A glutamate set between two prolines, in a long proline-rich loop, is the most distinctive residue of this site on an acetyltransferase (GNAT) family protein from Actinomycetes. The binder is a three-helix miniprotein of 77 residues.

Target sequence: MSGPTVERLGAAQTRVVAERIANSFLVLAATRWLVPDAARREAVLADHFEIMVDHAMRHGLVHGTADRSGVAVWLPQVGQPGPEPVDYDQRLADACGEWTDRFRHLDDLFAASHPHDDHHHLAFLAVAPQRQGQGIGTALLRHHHAVLDAEGVPAYLEASSESSRDLYARHGYRGSEPFRLPDGTPFYPMWRDPAGR

Starting binder: GSDDESFEYLLRRLLASDGGDPEAQIARLERLLRYLEYQLEWVEKNATSPADQKRIERIERKIEIVEEMIEEKKREQ

In silico complex, binder last:
């Protein structure tokens, strides 16, 4: 039995994708640290993620299942680091308000850990909570990994939980030294060589 | 400024997790320096507003901090 069909999404789906990521990430310790106010957390996260998804619609690849229960956001980093989101510093402040410095801290941690060798960065992989455990994350990964393997291109990500780290390990990602948010919450940088190399 | 102090504090915590190995610490700082230099070049090429000038200044201060930390770690070798 094949997994769900995965398709490339376009700019019209930007907000839907951002909202999926925000909803799916509410359980993470990292997003609780980023936006401690539980009542505002989902809305702030969705506004922040929309900046990144909008950017990826222009400079990357956004994939999703037909019902949008799973989405993946990829950013190529080939030749040199990719462009920044348009007007990022101001847009970050507008989206995140009083928590903007927390998002800036996370950006700095990501930058300090990010590899410079050519790769595609998996910025987000999100599956609706009620649809998790049904192979949707696997389908999203396999969809793009097949392209990367054919082109001989590595992949990179920062896993945000032990369970997501374990998923990525089953798909050929190997971890390096984790880094931590100020509250001790770990992120796991992980690298994947293309298959057949 | 307070942003500079926060950035340096963040980096020193990150470097501490490298187990105190100066070679590993220098390698991380050099990767970050290359990223910041690219970021600066990108923003300078695309700068259109006073907010972009403030962003340039923040990136330049981060570069100075990283460069000084690299020199500090090299003296420890």
């Amino acid at each position: 039995m094949s997994g769900p069909t995965v398709e490339r999404l376009g700019a019209a789906q930007t907000r839907v994708v951002a909202e999926r990521i925000a909803n799916s990430f509410l359980v993470l310790a990292a997003t609780r640290w980023l936006v401690p106010d539980a009542a505002r957390r989902e809305a702030v996260l969705a506004d922040h993620f929309e900046i990144m998804v909008d950017h990826a619609m222009r400079h990357g690849l956004v994939h999703g299942t037909a019902d949008r229960s799973g989405v993946a956001v990829w950013l190529p980093q080939v030749g040199q680091p990719g462009p920044e989101p348009v007007d990022y510093d101001q847009r970050l402040a507008d989206a995140c308000g009083e928590w903007t410095d927390r998002f800036r801290h996370l950006d700095d941690l990501f930058a300090a850990s990010h590899p410079h060798d050519d790769h595609h960065h998996l910025a987000f992989l999100a599956v609706a909570p009620q649809r998790q455990g049904q192979g949707i994350g696997t389908a999203l990964l396999r969809h793009h990994h097949a392209v990367l393997d054919a082109e001989g291109v590595p992949a990179y990500l920062e896993a945000s939980s032990e369970s997501s780290r374990d998923l990525y390990a089953r798909h050929g990602y190997r971890g390096s030294e984790p880094f931590r948010l100020p509250d001790g919450t770990p992120f796991y940088p992980m690298w994947r060589d293309p298959a057949g190399r | 400024g307070s942003d500079d102090e926060s950035f340096e504090y963040l980096l020193r915590r990150l470097l501490a997790s490298d187990g105190g190995d100066p070679e590993a610490q220098i390698a991380r700082l050099e990767r970050l320096l290359r990223y910041l230099e690219y970021q600066l070049e990108w923003v300078e090429k695309n700068a259109t507003s006073p907010a972009d000038q403030k962003r340039i200044e923040r990136i330049e201060r981060k570069i100075e901090i990283v460069e000084e930390m690299i020199e500090e770690k090299k003296r420890e070798q």

Every structure and outcome here is a model's prediction, plausible but untested by experiment. Each mutant is made from the template, the best design so far, and compared with it. Replacements are always in the binder.

## Mutant 1: positions 38 and 58

Under Y38->R in helix 2 and R58->K in helix 3, interaction with the target is predicted to be disfavoured. The pair trades an aromatic ring for a positive charge and arginine for lysine. The model places neither the starting binder nor the mutant reliably, so contacts cannot explain the drop.

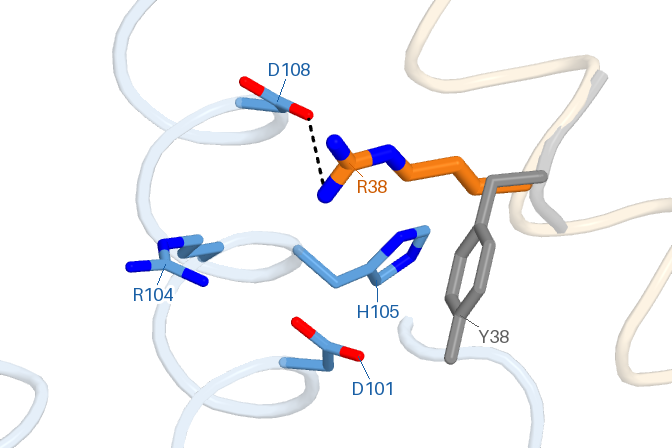
Y38->R near target D101, R104, H105 and D108, with the old binder laid onto the new pose (old side chain gray, new orange, target residues blue). These views use one predicted model apiece and draw its polar contacts as dashes; a bond that most other predictions lack is treated as absent in the text.

## Mutant 2: position 42

Given W42->G in helix 2, the mutant is expected to surpass the template. The binder now settles into a defined position, although G42 itself holds no lasting contact. Removing the bulky indole probably lets helix 2 approach the target loop around P83 and E84. This mutant becomes the template.

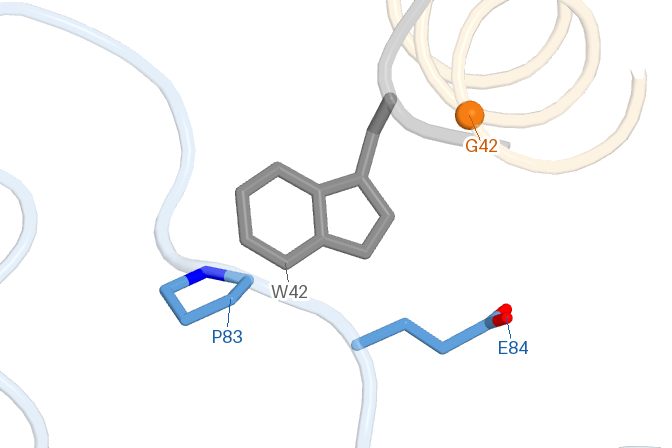
W42->G beside target P83 and E84.

## Mutant 3: positions 10 and 13

With L10->M and R13->L in helix 1, the interface is likely about as good as the template's. L10 rests against target H105, L109 and P182, whereas methionine keeps only H105. L13 still touches target P182 but cannot make arginine's hydrogen bond to its backbone. Those lost contacts seem dispensable, and the template stays.

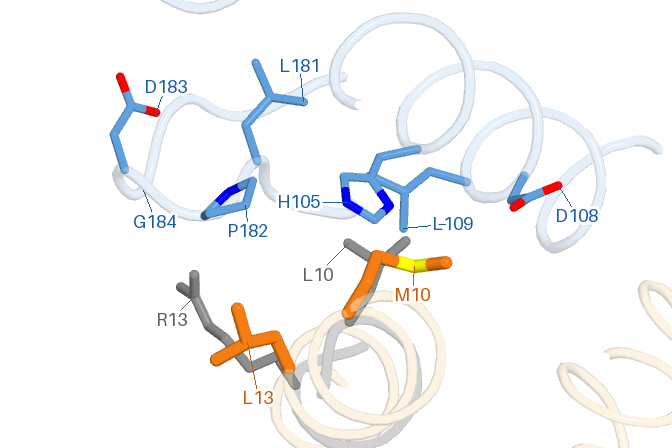
L10->M and R13->L near target H105, L109 and P182.

## Mutant 4: positions 10, 34 and 35

If L10->M, R34->S and Y35->W go ahead, the template is predicted to remain the better binder. M10 trades target P182 for D108. In helix 2, S34 gives up arginine's hydrogen bond and packing with target H116, while W35 adds target P81 to its contact with A111. Binder L32 also gains target A111, and the hydrogen bond to the target A112 backbone passes from binder R31 to R28. Losing H116 may be the cost, but no replacement is isolated.

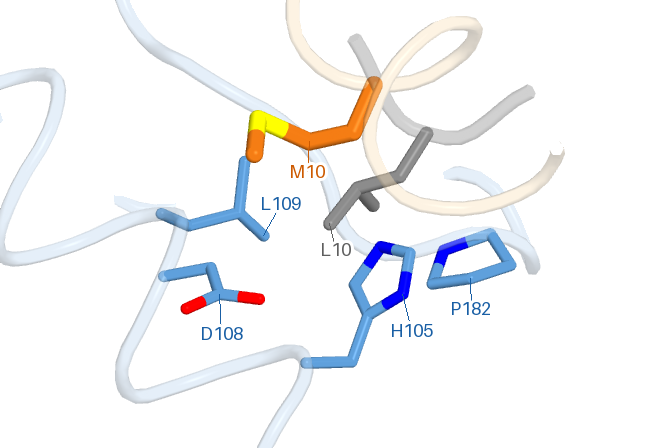
L10->M among target H105, D108, L109 and P182.

## Mutant 5: position 17

When S17->K goes into helix 1, predicted affinity falls sharply. Serine only grazes target P178, yet with lysine the binder has no reliable placement. So faint a contact explains little, though a long, charged side chain may be hard to accommodate here.

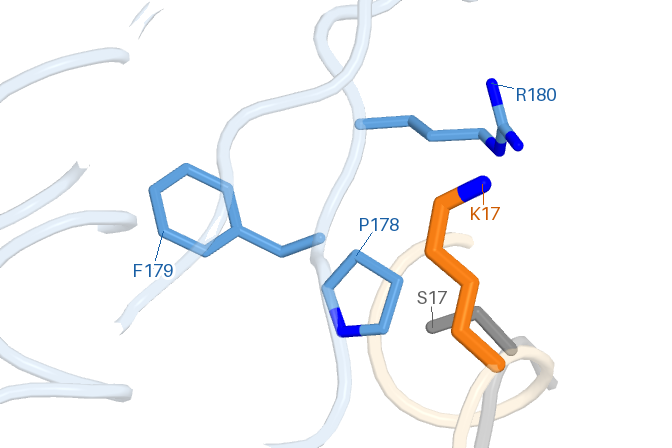
S17->K near target P178, F179 and R180, with the mutant laid onto the earlier pose.

## Mutant 6: positions 28, 34 and 55

If R28->Y, R34->N and R55->E are made, binding is likely to be much poorer. In the template, R28 of helix 2 hydrogen-bonds to target S113 and pairs with E177, while R34 holds target H116. R55 of helix 3 forms a salt bridge with target E84 and lies against D89. The mutant has no settled position, plausibly because three arginines go at once and E55 would face like charges.

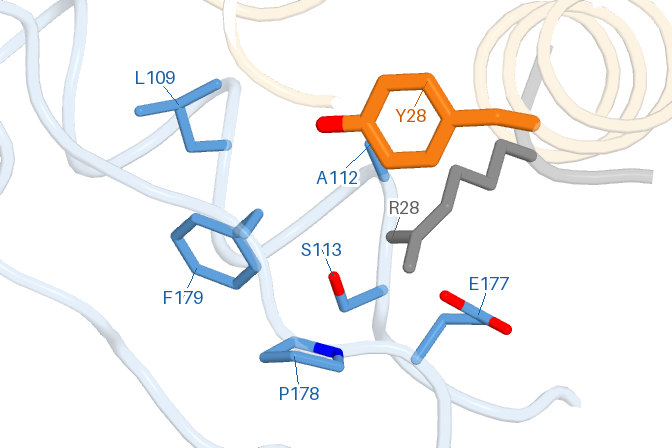
R28->Y near target A112, S113 and E177.

## Mutant 7: positions 10 and 13

Under L10->I and R13->E, interaction with the target is predicted to be strongly disfavoured, with no dependable binding geometry. Isoleucine branches close to the backbone and may fit target H105, L109 and P182 poorly. Glutamate cannot donate R13's hydrogen bond, but neither could the tolerated leucine, so its negative charge is the likelier problem. Either replacement could be responsible.

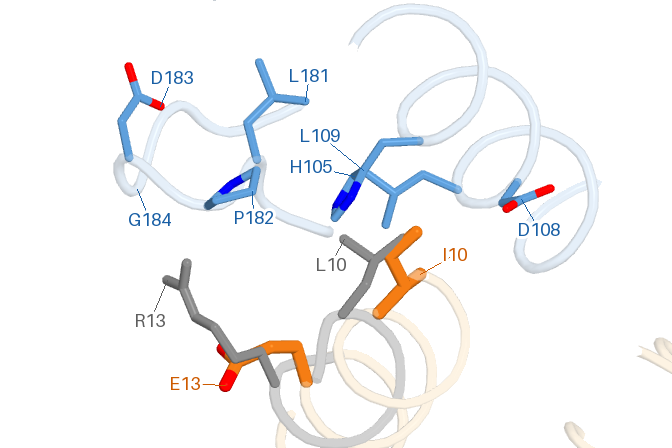
L10->I and R13->E near target H105, L109 and P182.

## Mutant 8: positions 35 and 38

Given Y35->F and Y38->F in helix 2, the mutant is expected to fall short of the template. Y35 lies against target A111, and Y38 both rests on target P81 and hydrogen-bonds to its backbone. With only the two hydroxyls removed, the placement becomes uncertain, suggesting that at least one helps position the helix.

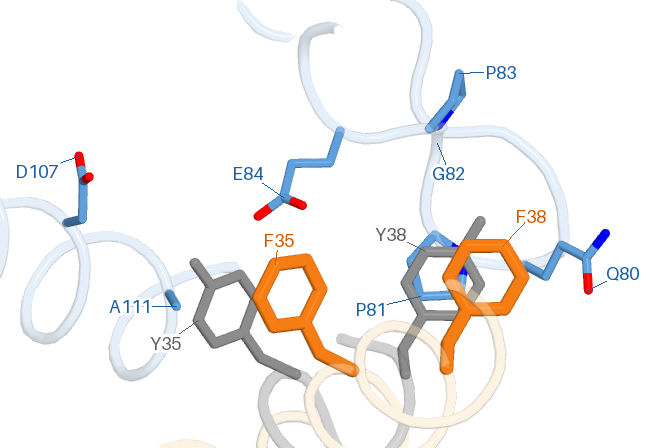
Y35->F and Y38->F near target Q80, P81 and A111.

## Mutant 9: position 32

With L32->N in helix 2, the interface is likely far worse than the template's. Leucine covers the methyl group of target A112, while the asparagine mutant cannot be placed with confidence. A shorter, polar amide is probably a poor partner for this nonpolar spot.

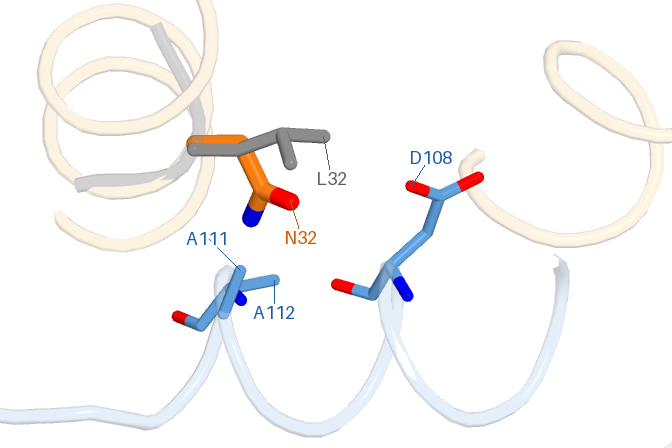
L32->N near target D108, A111 and A112, with the mutant laid onto the earlier pose.

## Mutant 10: position 28

If R28->F goes ahead, the template is predicted to be the better binder by a wide margin. Phenylalanine can reproduce neither arginine's hydrogen bond to target S113 nor its salt bridge with E177, and no clear binding position emerges. The missing charge, the rigid ring or both may be to blame.

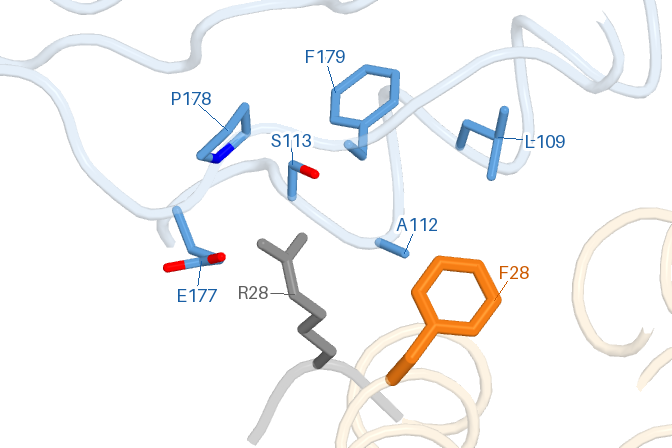
R28->F near target S113, E177 and F179.

## Mutant 11: positions 10 and 32

When L10->V and L32->Y go into the binder, predicted affinity drops steeply, and the model cannot settle on a complex. Valine may be too short to reach target H105, L109 and P182, and tyrosine too large for leucine's place against target A112. The two effects cannot be separated.

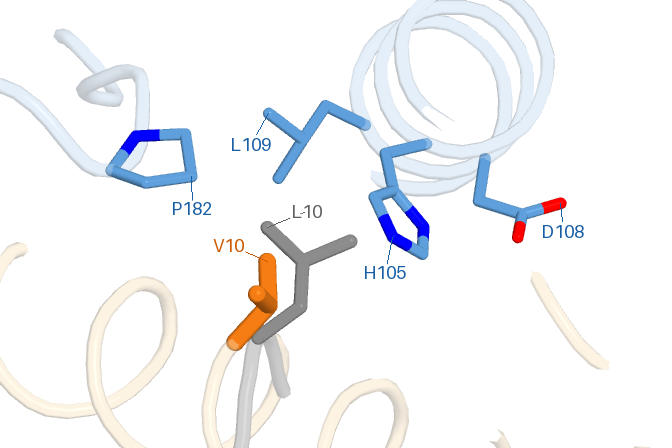
L10->V near target H105, L109 and P182, with the mutant laid onto the earlier pose.

## Mutant 12: positions 28 and 77

If R28->K and Q77->L are made, binding is likely to be comparable. K28 loses arginine's links to target S113 and E177 and merely brushes A112. Binder position 77, at the chain's end, stays clear of the target either way. Since lysine passes where phenylalanine does not, position 28 seems to need a flexible, positive side chain more than those particular bonds. The template is kept.

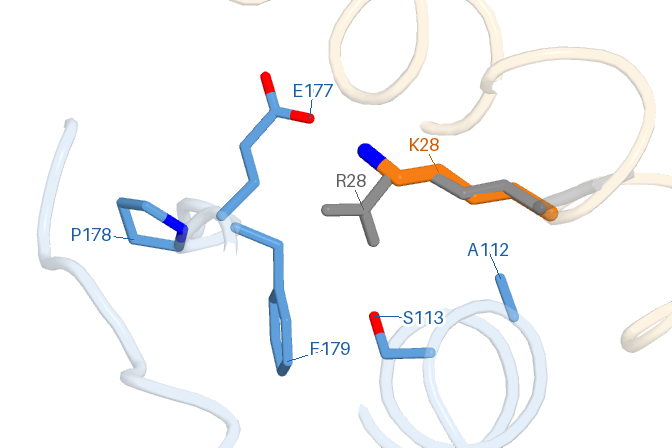
R28->K near target A112, S113 and E177.

## Mutant 13: positions 10 and 34

Under L10->I and R34->A, interaction with the target is predicted to be heavily disfavoured, leaving no trustworthy placement. Alanine cannot replace R34's hold on target H116, and isoleucine reshapes the side chain facing target H105 and L109. Every mutant with isoleucine or valine at position 10 has fared badly, though always alongside another replacement.

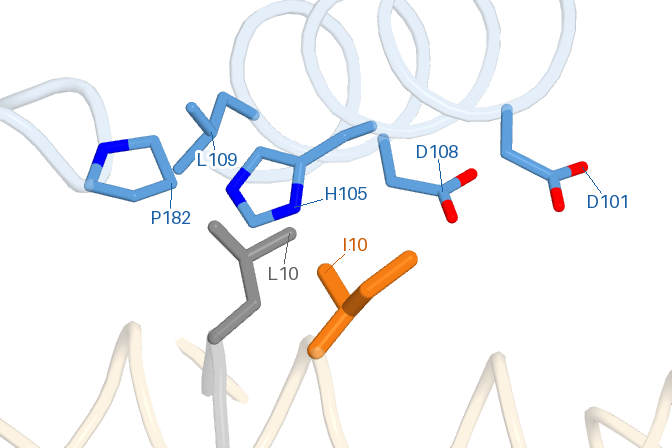
L10->I near target H105, D108 and L109.

## Mutant 14: positions 3 and 76

Given D3->S in helix 1 and E76->Q in helix 3, the mutant is expected to trail the template. D3 sits near the like charge of target D101, so removing it might seem helpful. S3 makes no persistent contact, and neither does either residue at position 76. The contacts do not account for this result.

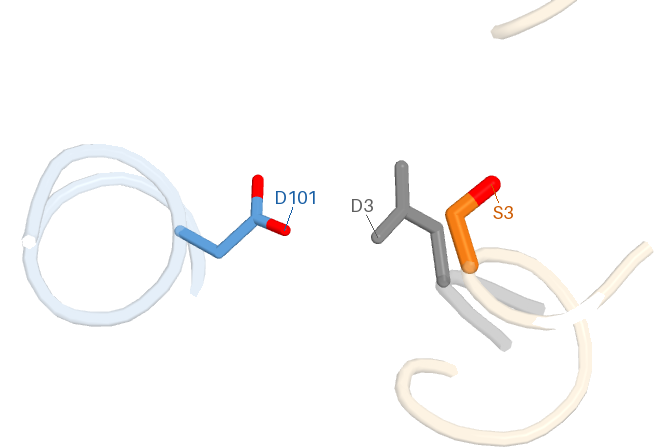
D3->S near target D101.

## Mutant 15: positions 31 and 62

With R31->S in helix 2 and K62->F in helix 3, the interface is likely much worse than the template's. R31 hydrogen-bonds to the target A112 backbone and leans on H116, while K62 forms a salt bridge with target D108. Serine lacks the reach and phenylalanine the charge, which may be why the binder loses its defined position.

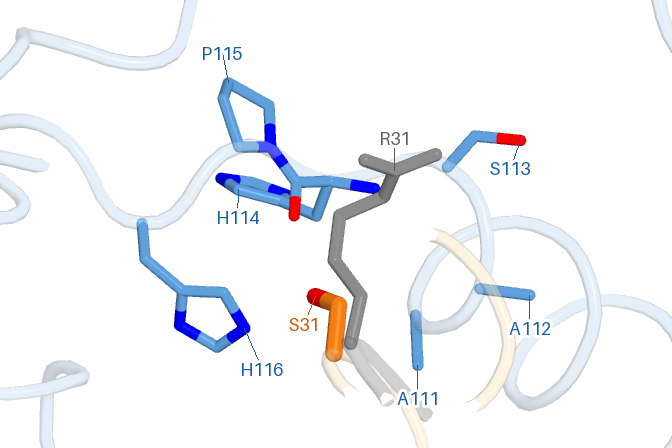
R31->S near target A112 and H116, with the mutant laid onto the earlier pose.

## Mutant 16: positions 8, 50 and 51

If E8->K, P50->E and A51->S go ahead, the template is predicted to be outperformed by a wide margin. Positions 8, in helix 1, and 50, in helix 3, make no regular target contact before or after. Neither does A51, but S51 nestles against target D87 and hydrogen-bonds to the backbone of D89 and Q90.

The binder also shifts. Its L10, L32 and Y35 gain target D108, A111 and H114 respectively, while its L14, R28 and R31 let go of target F179, S113 and H116. The serine hydroxyl is the most direct explanation, although it is not tested alone. All three replacements enter the template.

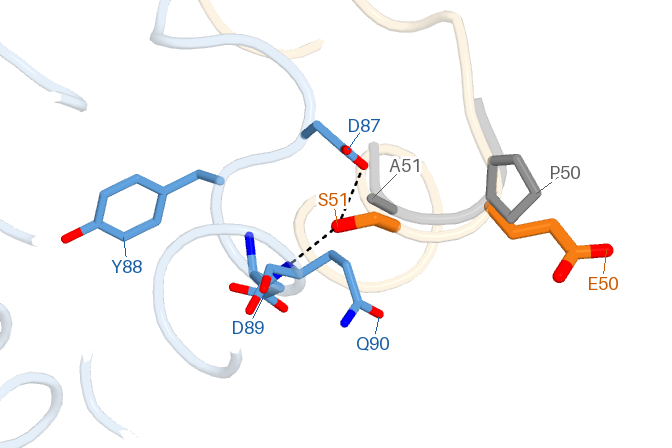
P50->E and A51->S beside target D87, D89 and Q90, with the old binder laid onto the new pose.

## Mutant 17: positions 38, 58 and 62

When Y38->W, R58->M and K62->I go into the binder, predicted affinity falls a long way, and the placement becomes unreliable. Y38 lies on target Q80 and P81, where tryptophan may be too bulky. R58 and K62 form salt bridges with target D89 and D108, which nonpolar side chains cannot keep. Relieving R58's like-charge encounter with target R104 does not appear to compensate.

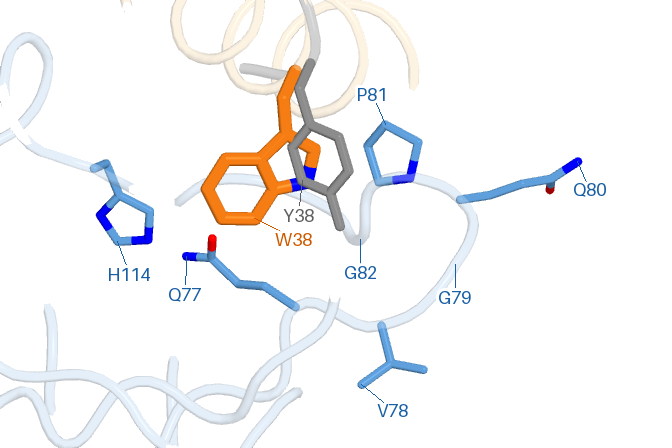
Y38->W near target Q80, P81 and H114, with the mutant laid onto the earlier pose.

## Mutant 18: positions 41 and 45

If E41->A and K45->I are made in helix 2, binding is likely to be better. Alanine keeps glutamate's contact with target P81, and isoleucine exchanges lysine's hydrogen bond to the P81 backbone for packing against target G82 and P83. Binder N46 loses its contacts with target P83, E84 and V86. Nonpolar side chains plausibly suit this proline-rich stretch, and both replacements are carried forward.

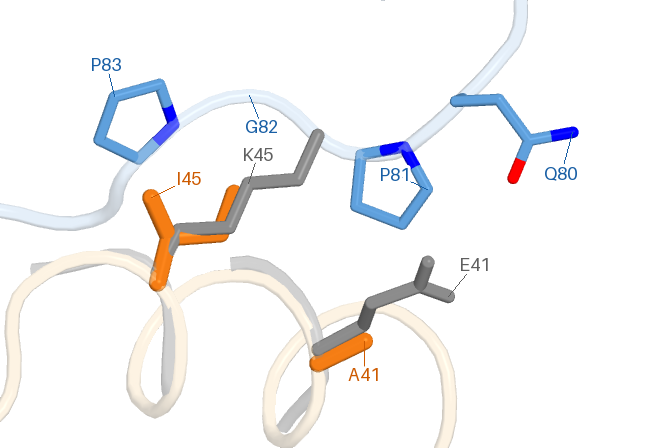
E41->A and K45->I along target P81, G82 and P83.

## The resulting design

Mutant 18 is the best overall, carrying E8->K, E41->A, W42->G, K45->I, P50->E and A51->S. It has a confidently modelled interface and is predicted to bind far better than the starting design.

Final binder: GSDDESFKYLLRRLLASDGGDPEAQIARLERLLRYLEYQLAGVEINATSESDQKRIERIERKIEIVEEMIEEKKREQ

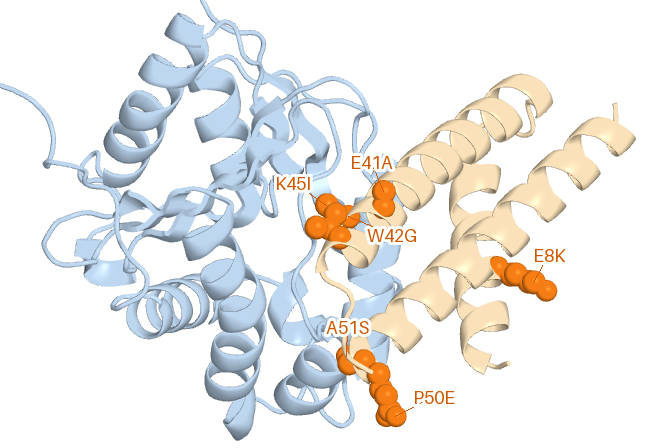
The final complex, with the target pale blue, the binder pale orange and the side chains that differ from the start as orange spheres.

## What the target wants

Along the target's proline-rich loop, the predictions favour glycine at binder position 42, whose backbone hydrogen-bonds to that of target E84 in the final model. Beside it they favour Y38 and the nonpolar pair A41 and I45, with S51 reaching the target backbone at D87, D89 and Q90.

Against the target helix running from H105 to A112, they favour leucine at binder positions 10 and 32 and tyrosine at 35, with methionine tolerable at 10. Binder R31 and R34 engage target H116. Positive side chains at binder positions 28, 55, 58 and 62 meet target E177, E84, D89 and D108 respectively.

The clearest things to avoid, each tested alone, are tryptophan at 42, lysine at 17, asparagine at 32 and phenylalanine at 28. On the weaker evidence of combined replacements, the predictions also disfavour isoleucine or valine at 10, removing both tyrosine hydroxyls, shortening R31 or R34, and stripping the positive charges that face the target's acidic residues.